Bis(5'-nucleosyl)-tetraphosphatase (asymmetrical) is an enzyme that cleaves dinucleoside tetraphosphates, and the version targeted here came from bdelloid rotifers (Bdelloidea). The site combined loops bearing tyrosines with strands carrying histidine and lysine side chains, alongside charged residues from helices.

The target sequence: MSKRIAAGFIIFRRLERNPIEYLLLQTSYGEHHWTPPKGHLDKGESPLQAAQRETQEEAGLDKNDLEYYNKFEEKITYDVNGRPKHVFYYLACIRNAQQSIKLSYEHQNLIWSNLQDACHLVKHNEMQNVLRKAEEFIQNYKK

The starting design, a helical minibinder of 92 residues: SNLPADLAEVRRNMQNPDVRELVAELVEAVQEGDQETQWSTMSSIFRHGMSYDAFMALLEQLRAEYGGNNPQVARNFERFMRELRPADRRLQ

In silico complex, binder last:
Amino acid sequence: MSKRIAAGFIIFRRLERNPIEYLLLQTSYGEHHWTPPKGHLDKGESPLQAAQRETQEEAGLDKNDLEYYNKFEEKITYDVNGRPKHVFYYLACIRNAQQSIKLSYEHQNLIWSNLQDACHLVKHNEMQNVLRKAEEFIQNYKK
Amino acid sequence: SNLPADLAEVRRNMQNPDVRELVAELVEAVQEGDQETQWSTMSSIFRHGMSYDAFMALLEQLRAEYGGNNPQVARNFERFMRELRPADRRLQ
């Protein structure tokens, strides 16, 4: 039942004059909701391994493109057909703010968005809370 | 399209037990209407080497097999195939 567990990366960039922006991808299916890159664990994967693989597959970003923040980990739970699904979220900064994002079949659009607009787009309360926690973590992070 | 070649490719891929497990998971996701799992499982199947054309042939077989006695399941397969075609065009 590993298909009830997914993992992803909250990916942010830093721009000149410092708004932090988050990468959101829009699904090609259903109501075309917005989320960070994420997907289900494959057999034998840890959640972090799945998050890395899904970020490469869905956004074209590999480990060398990202600065990973290992002290951030959040979990959300949501219901699908009366059964819970869990998503683990990790945090990374894209090293090159101008790098092109390469979508897979699963997504039809992307946006880099500040916290307020990202929360509006994701709509789901637990995802909004995780994005707020990510912003707080980024703003308070000591090198 | 070359349906006999696509179906031959499906049969070759199905010799892999990991692909058979993924196809079973795909069918379950379609039966439940779980689109997130449908598309995620499709991506896993592509990672094992199945082409888009073979995957579309597979979906048609599955629709015929699982949707013949359940109109909602048939509609779920039809929706999946319909949504997949526009996404493919954007990525080609």
């Amino acid at each position: 039942m590993s298909k009830r567990i997914a993992a992803g990366f909250i990916i942010f960039r830093r721009l000149e004059r410092n708004p932090i922006e988050y990468l959101l991808l829009q699904t090609s299916y259903g109501e075309h909701h917005w989320t960070p890159p994420k997907g289900h664990l494959d057999k034998g994967e840890s959640p972090l391994q799945a998050a890395q693989r899904e970020t490469q597959e869905e956004a074209g970003l590999d480990k060398n493109d990202l600065e990973y923040y290992n002290k951030f980990e959040e979990k959300i739970t949501y219901d699908v057909n009366g059964r819970p699904k869990h998503v683990f979220y990790y945090l990374a900064c894209i090293r090159n703010a101008q790098q092109s994002i390469k979508l897979s079949y699963e997504h039809q659009n992307l946006i880099w968005s500040n916290l307020q607009d990202a929360c509006h787009l994701v709509k789901h309360n637990e995802m909004q809370n995780v994005l707020r926690k990510a912003e707080e973590f980024i703003q308070n992070y000591k090198k | 399209s070359n349906l006999p070649a696509d179906l031959a490719e499906v049969r070759r891929n199905m010799q892999n037990p990991d692909v058979r497990e993924l196809v079973a998971e795909l069918v379950e996701a379609v039966q439940e209407g779980d689109q997130e799992t449908q598309w995620s499982t499709m991506s896993s199947i592509f990672r094992h080497g199945m082409s888009y054309d073979a995957f579309m042939a597979l979906l048609e077989q599955l629709r015929a097999e699982y949707g013949g006695n359940n109109p909602q399941v048939a509609r779920n397969f039809e929706r999946f195939m319909r949504e997949l075609r526009p996404a493919d065009r954007r990525l080609q």

A script chose the replacements, making each variant from the best design so far, called the working design. All structures and effects described here came from computer prediction rather than measurement, so real binding may differ.

## Variant 1: Arg47 to Lys

In the binder's third helix, Arg47 formed salt bridges with the target's Asp42 and Glu57 while lying against the positively charged Arg53. Replacing it with Lys had an essentially neutral predicted effect, and Arg stayed.

Lys kept only the bridge to Glu57, and hydrogen bonds to target Tyr78 and His40 disappeared elsewhere. Relief from the repulsion with Arg53 may have offset those losses.

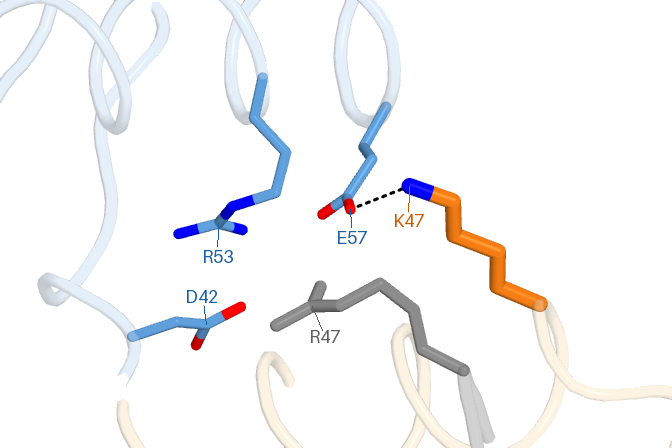
Arg47 to Lys, with the old side chain in gray, the new one in orange, and target Asp42, Arg53 and Glu57 in blue. Only one of the repeated predictions is pictured each time, with dashes for its possible hydrogen bonds; the discussion ignores those that don't recur across predictions.

## Variant 2: Glu25 to Asp

Glu25 to Asp shortened an acidic side chain in the binder's second helix that only grazed target Lys3. The change was computed to make little difference and was not kept.

Asp settled against Lys3 and formed a salt bridge. Such pairs often gain little when water competes for both charges, which may have been the case here.

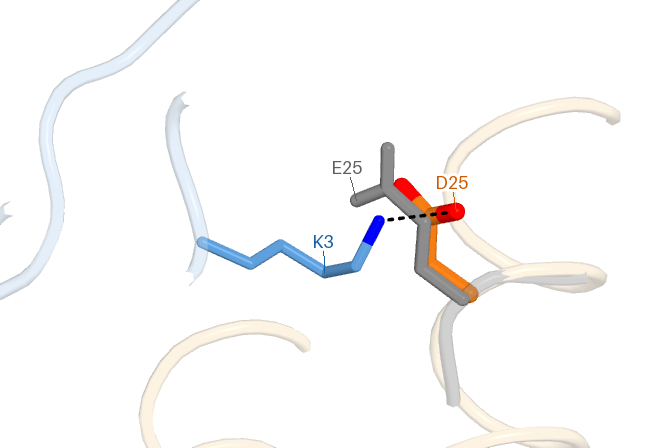
Glu25 to Asp beside target Lys3.

## Variant 3: Ser40 to Thr

Binder Ser40, in the third helix, rested on target His40 and hydrogen-bonded to it, with a backbone hydrogen bond to target Glu106 as well. The predicted effect of changing it to Thr was positive, and Thr40 entered the working design.

Of those contacts, Thr retained just the His40 hydrogen bond. Elsewhere, binder Arg90 gained a bond to the backbone of target Ser104, while binder Ser44 lost one to target Asp42. The added methyl group may have shifted how the binder sat, but the contacts gave no clear explanation.

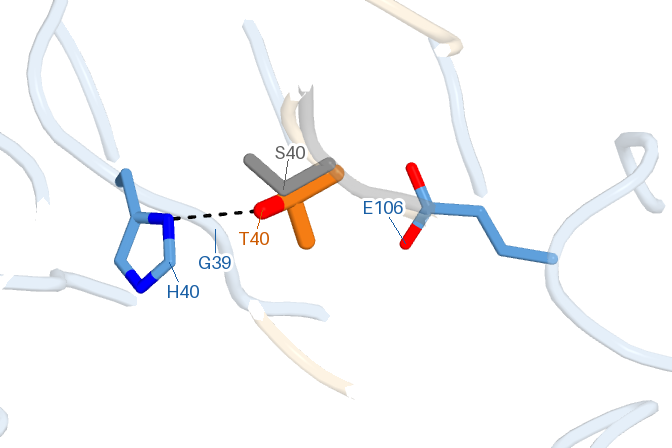
Ser40 to Thr with target Gly39, His40 and Glu106.

## Variant 4: Glu21 to Ala, Tyr52 to Phe, Leu91 to Arg

These replacements fell in three binder helices. Glu21, in the second, brushed target Lys43; Tyr52, in the fourth, leaned on target Tyr105; and Leu91, in the fifth, lay against target Ser104 and Tyr105. Together the changes were computed to be unfavorable and were dropped.

Phe52 and Arg91 still reached Tyr105, but Arg91 missed Ser104 and Ala21 had no lasting partner. A salt bridge and a hydrogen bond to target Lys85 also vanished. A charged Arg may have suited the loop less well than a nonpolar Leu, although no single replacement could be blamed.

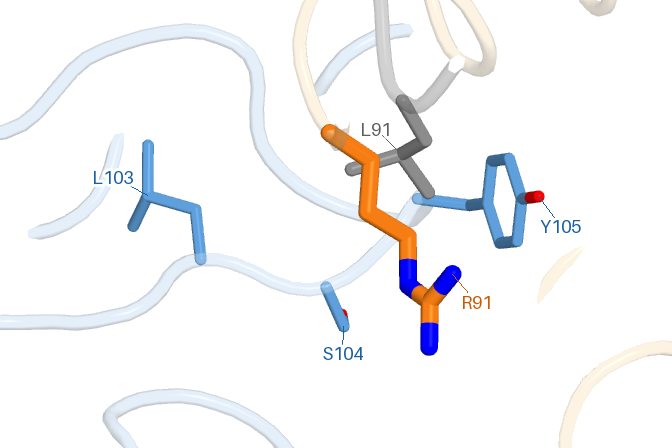
Leu91 to Arg near target Leu103, Ser104 and Tyr105.

## Variant 5: Ser44 to Ala, Asp88 to Asn

Ser44 in the binder's third helix now had only marginal contact with target Asp42, while Asp88 in the fifth touched target Tyr105 and hydrogen-bonded to it. With Ala and Asn in their places, the predicted effect was strongly positive. Both were carried forward.

The contacts were essentially unchanged and did not explain the gain. Ala favors helices more than Ser does, and Asn can hydrogen-bond without holding a negative charge against an aromatic ring. Either could have helped, but neither was tested alone.

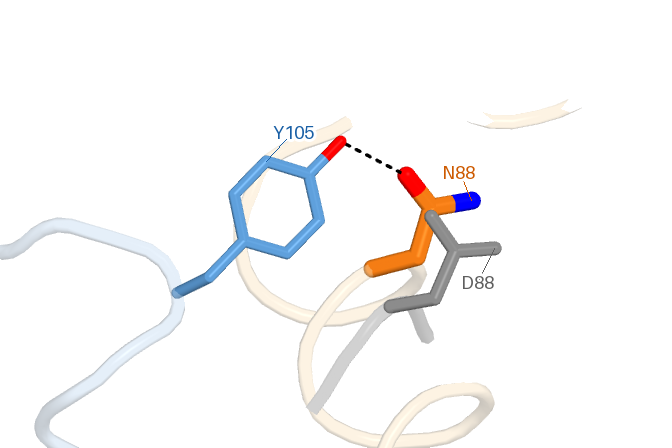
Asp88 to Asn beside target Tyr105.

## Variant 6: Trp39 to Tyr, Arg90 to Asn, Leu91 to Ile

Trp39, in the binder's third helix, spanned two target loops, touching Ser28 and Tyr29 on one and Tyr105 and Glu106 on the other. Binder Arg90 hydrogen-bonded to target Ser28 and lay along Gln108, while binder Leu91 covered target Ser104 and Tyr105. Replacing all three was computed to be highly unfavorable, so the working design stood.

Tyr39 reached the same partners as Trp, but Asn90 only skimmed the target and Ile91 shifted to target Leu103. Contacts with target His40 and Lys43 were lost, although binder Arg89 gained a hold on the Tyr105 loop. The smaller ring and shorter side chains may together have filled the site less well.

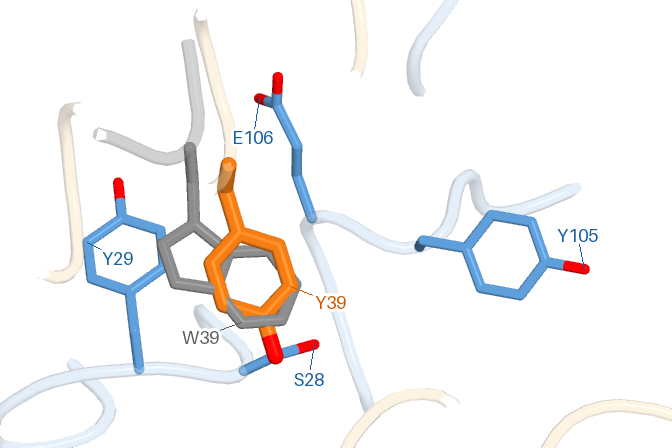
Trp39 to Tyr among target Ser28, Tyr29, Tyr105 and Glu106.

## Variant 7: Thr41 to Val, Phe46 to Met, Tyr52 to Met

Binder Thr41, in the third helix, had no stable partner, whereas the rings of binder Phe46 and Tyr52 both pressed on target Tyr105. The three replacements had a negative predicted effect and were discarded.

Both methionines still touched Tyr105, and Val41 found target Met1. However, binder Met42 and Leu84 lost their packing on Tyr105, and binder Thr40 lost its bond to target His40. Rigid rings may have organized the surface around the tyrosine better than flexible chains, though Val41 could also have contributed.

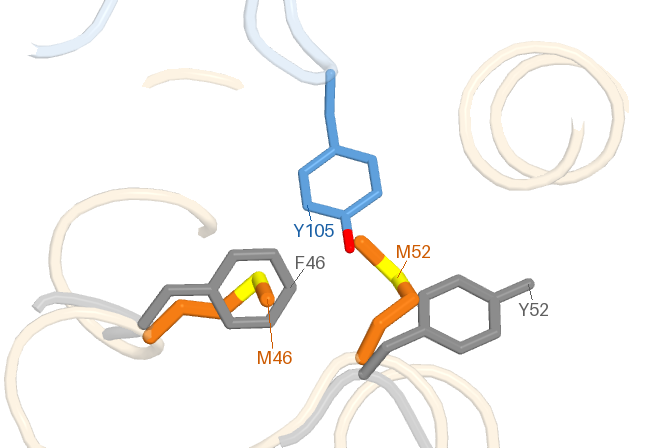
Phe46 to Met and Tyr52 to Met around target Tyr105.

## Variant 8: Asn13 to Val, Thr37 to Ser

Asn13 in the binder's first helix made no regular contact with the target, and Thr37 in the third sat against target His40. This pair of replacements was computed to be about neutral, and neither was retained.

Val13 stayed out of the interface, while Ser37 gave up the His40 packing for a hydrogen bond to target Lys85. That was plausibly an even trade.

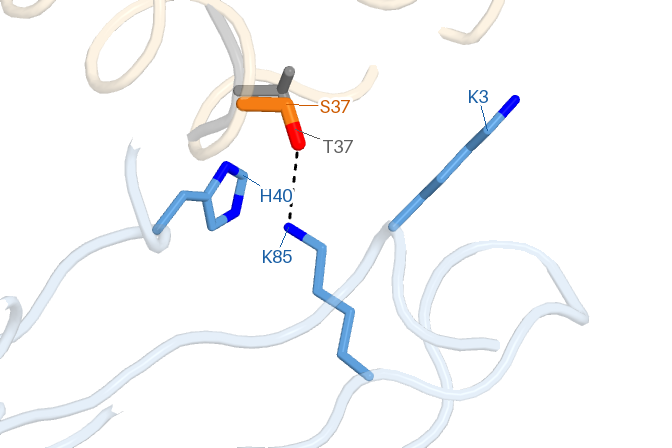
Thr37 to Ser with target Lys3, His40 and Lys85.

## Variant 9: Thr37 to Ser

Here Thr37 to Ser came alone, removing a methyl group from a binder side chain that rested on target His40. The prediction hardly moved, and Thr remained.

Ser made only glancing contact with target Arg4, His40 and Lys85, and binder Thr40 lost its hydrogen bond to His40. The methyl group at position 37 apparently mattered little.

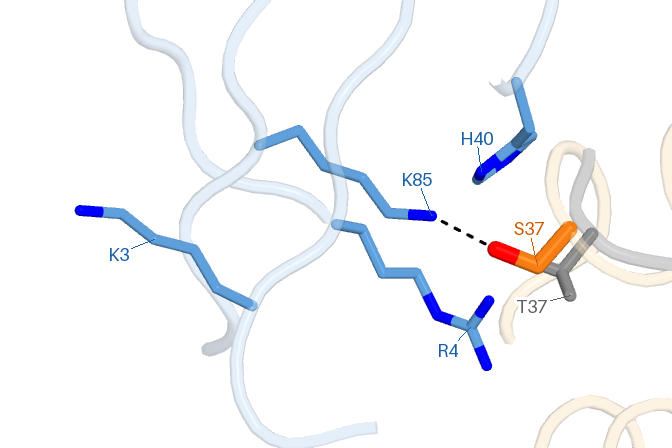
Thr37 to Ser near target Lys3, Arg4, His40 and Lys85.

## Variant 10: Leu84 to Glu

Leu84, in the binder's fifth helix, was one of the nonpolar side chains against target Tyr105. Exchanging it for Glu had a strongly negative predicted effect, and Leu was kept.

The variant could not be placed reliably on the target, so its contacts were unknown. A likely reason was the cost of stripping water from a charged carboxylate to fit it into a largely hydrophobic cluster.

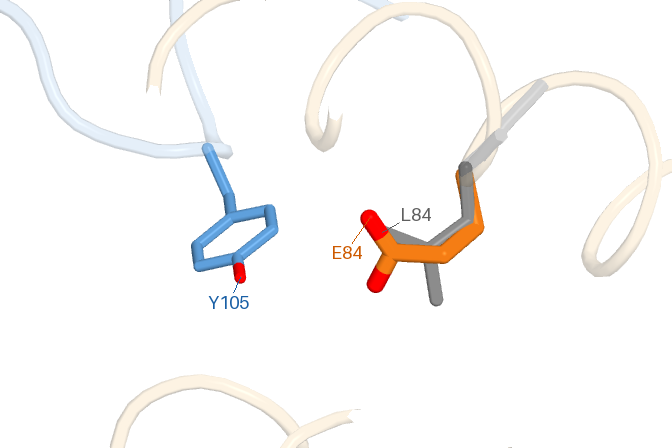
Leu84 to Glu beside target Tyr105, with the variant superimposed on the earlier design's pose.

## Variant 11: Thr40 to Asp, Gln61 to Ala, Pro86 to Ala

Binder Thr40 hydrogen-bonded to target His40, while Gln61 and Pro86, in the binder's fourth and fifth helices, had no consistent target contacts. The combination was computed to be favorable, and all three replacements joined the working design.

Asp40 nestled against His40 and bonded to its backbone, despite sitting near the target's negatively charged Glu54, Glu58 and Glu106. Neither alanine engaged the target. The backbone bond may have helped, but so may removing a proline, which tends to disrupt helices, and the credit could not be divided.

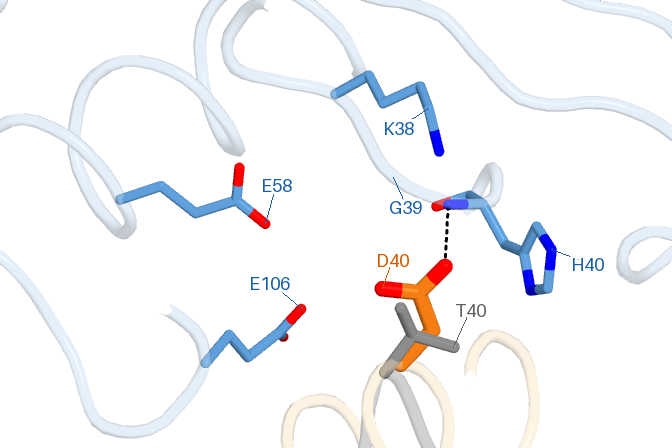
Thr40 to Asp with target Lys38, Gly39, His40, Glu58 and Glu106.

## Variant 12: Asp40 to Asn

Asp40 to Asn removed the charge from the binder residue that held the backbone of target His40 amid those glutamates. The predicted effect was negligible, leaving Asp in place.

Asn preserved both the packing and the backbone bond without the repulsion, while binder Glu32 lost a backbone bond to target Asn81. This suggested that size and hydrogen bonding counted for more than charge at position 40.

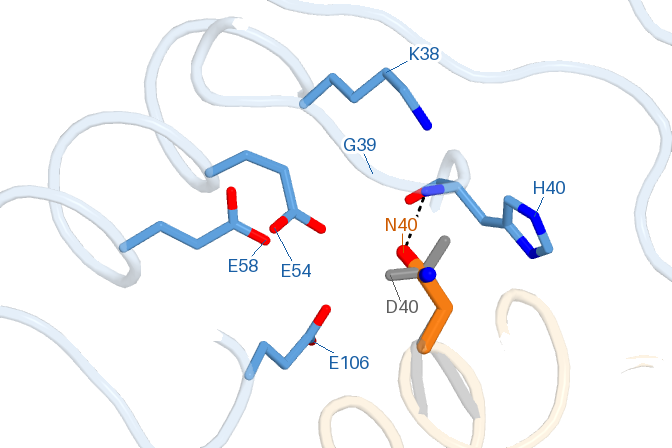
Asp40 to Asn among target Lys38, Gly39, His40, Glu54, Glu58 and Glu106.

## Variant 13: Glu25 to Asp, Leu91 to Met

Binder Glu25 was still just within reach of target Lys3, and binder Leu91 lay over target Ser104 and Tyr105. Changing them to Asp and Met was computed to leave things much as they were, and the pair was not adopted.

Asp25 again formed a salt bridge with Lys3, and Met91 reproduced the leucine's contacts. Since Asp25 had been neutral alone, Met appeared to be an adequate nonpolar substitute.

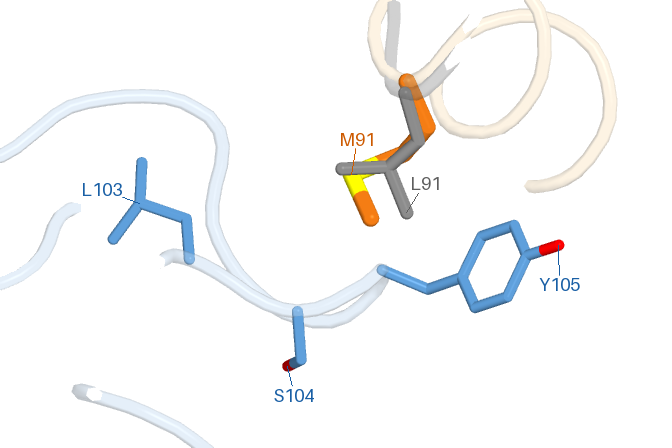
Leu91 to Met near target Leu103, Ser104 and Tyr105.

## Variant 14: Glu25 to Lys, Gln35 to Ile

This variant reversed the charge of binder Glu25, near target Lys3. It also put Ile in place of Gln35, which reached from the binder's third helix to touch target Tyr29 and hydrogen-bond to the backbone of Gly30. The predicted effect was negative, so neither change survived.

Ile35 kept the Tyr29 contact, but its side chain could not hydrogen-bond. Lys25 found no steady partner, and binder Glu36 lost its bond to target Tyr78. The missing bonds, repulsion from Lys3, or both could have been responsible.

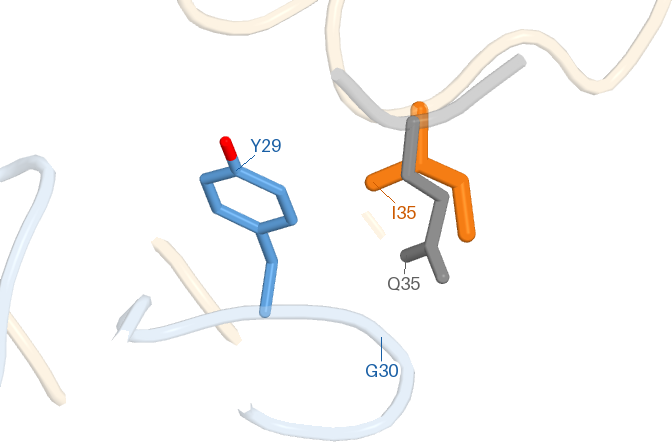
Gln35 to Ile beside target Tyr29 and Gly30.

## Variant 15: Leu84 to His

Leu84 to His placed a polar ring where the binder's leucine met target Tyr105. It was computed to be unfavorable and was set aside.

His still touched the tyrosine, and binder Met42 gained contact with it, but binder Tyr52 lost its packing there and binder Asn88 its hydrogen bond. As with Glu, a polar side chain seemed a poor fit for this cluster, here perhaps by displacing its neighbors.

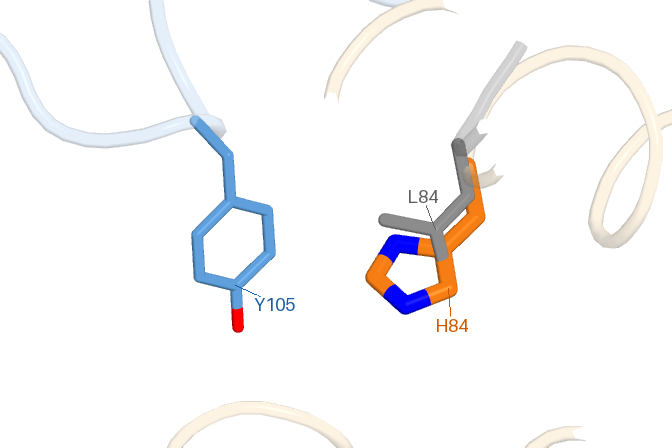
Leu84 to His beside target Tyr105.

## Variant 16: Arg79 to Gln

Arg79, in the binder's fifth helix, had no persistent contact with the target. Its replacement by Gln produced no appreciable predicted change, and the working design kept Arg.

Gln did not engage the target either, which probably explained the indifference. The backbone bond between binder Glu32 and target Asn81 disappeared at little apparent cost.

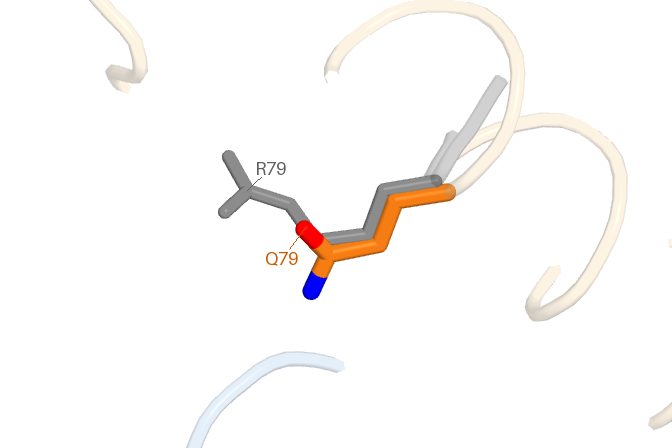
Arg79 to Gln, with no target residue close enough to be drawn.

## Variant 17: Glu36 to Ile, Met42 to Ile, Arg90 to Ala

In the binder's third helix, Glu36 made a salt bridge with target Lys38 and a hydrogen bond to Tyr78, while Met42 lightly touched target Tyr105. Binder Arg90 bonded to the target's Ser28 and the backbones of Ser104 and His107, and rested on Gln108. The triple replacement was computed to be very unfavorable and went no further.

Ile42 packed against Tyr105, but binder Tyr52 lost that contact. Ile36 scarcely reached the target, and Ala90 held on to nothing. Dismantling two polar networks was the likeliest cause, though their separate costs were unknown.

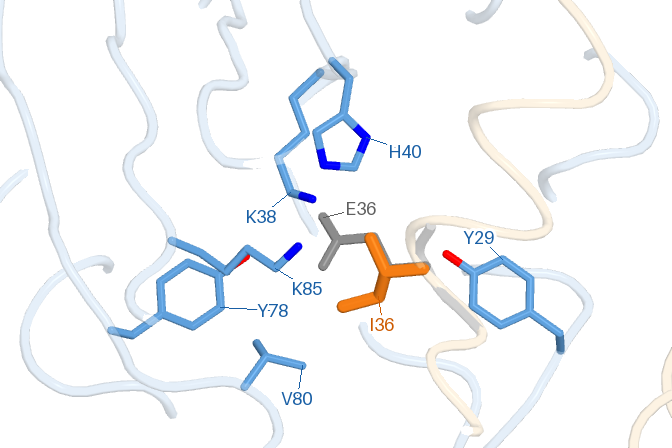
Glu36 to Ile among target Tyr29, Lys38, His40, Tyr78, Val80 and Lys85.

## Variant 18: Thr37 to Ser, Phe80 to Met

By now binder Thr37 both touched target His40 and hydrogen-bonded to target Lys85, whereas Phe80, in the binder's fifth helix, had no regular target partner. With Ser and Met substituted, the predicted effect was roughly neutral. Neither was carried forward.

Ser37 only brushed His40 and Lys85, and Met80 remained outside the interface. A small hydroxyl-bearing residue once more seemed sufficient at position 37.

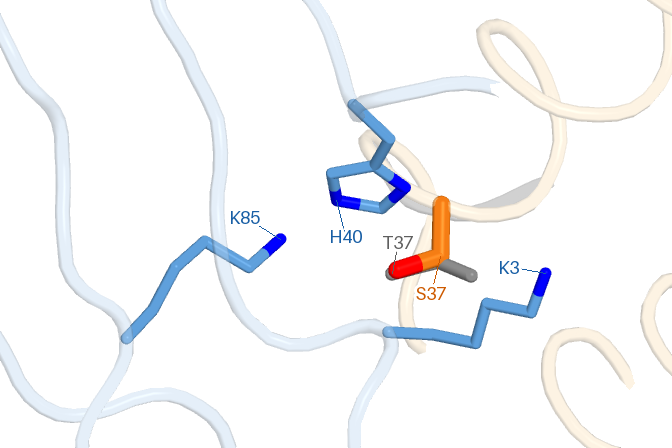
Thr37 to Ser alongside target Lys3, His40 and Lys85.

## Variant 19: Thr37 to Gly, Leu84 to Met, Leu91 to Ile

These replacements removed the side chain of binder Thr37, a partner of target His40 and Lys85, and altered two binder leucines on target Tyr105, of which Leu91 also touched target Ser104. Their combined predicted effect was negative, and the working design was unchanged.

Gly37 made a backbone hydrogen bond to target Lys3, Met84 drifted off Tyr105, and Ile91 kept the leucine's partners. Glycine may have loosened the third helix, and the lost packing at position 84 may have added to the cost.

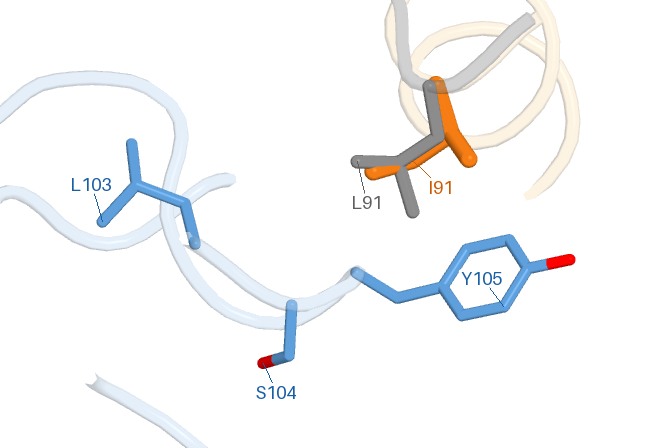
Leu91 to Ile near target Leu103, Ser104 and Tyr105.

## The resulting design

The best design overall was variant 11, computed to be far more favorable than the start. It carried Ser40 to Asp (by way of Thr), Ser44 to Ala, Gln61 to Ala, Pro86 to Ala and Asp88 to Asn, and its interface was predicted with confidence.

Its sequence: SNLPADLAEVRRNMQNPDVRELVAELVEAVQEGDQETQWDTMSAIFRHGMSYDAFMALLEALRAEYGGNNPQVARNFERFMRELRAANRRLQ

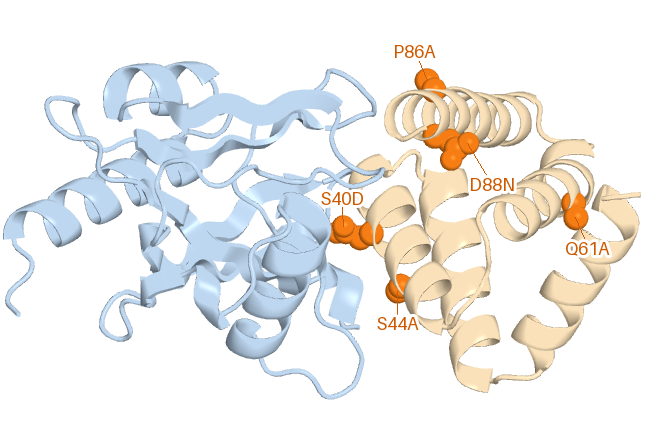
The whole final complex, with the target in pale blue, the binder in pale orange, and side chains that differ from the start as orange spheres.

## What this target wanted from a binder

The predictions favored surrounding target Tyr105 with aromatic and nonpolar side chains: binder Trp39, Phe46, Tyr52, Leu84, Ala87 and Leu91, with Asn88 supplying a hydrogen bond. The clearest evidence concerned Leu84, where Glu and His were each unfavorable alone. Position 91 tolerated Met, while variants that replaced the aromatic residues fared worse, always alongside other changes.

Around that cluster, the favored design offered well-matched polar partners. Binder Gln35 and Arg90 bonded to the backbones of target loops, binder Asp34 and Glu36 paired with target Lys85 and Lys38, and binder Arg47 met target Asp42 and Glu57, with Lys doing about as well. Near target His40, the predictions accepted Asp or Asn at binder position 40 and Thr or Ser at 37. Helix-friendly alanines at 44, 61 and 86 appeared in favorable combinations.

The predictions argued against polar residues at binder position 84 and, less directly, against stripping the hydrogen-bonding groups from 35, 36 and 90 or putting Gly at 37. An extra salt bridge to target Lys3 brought no computed benefit.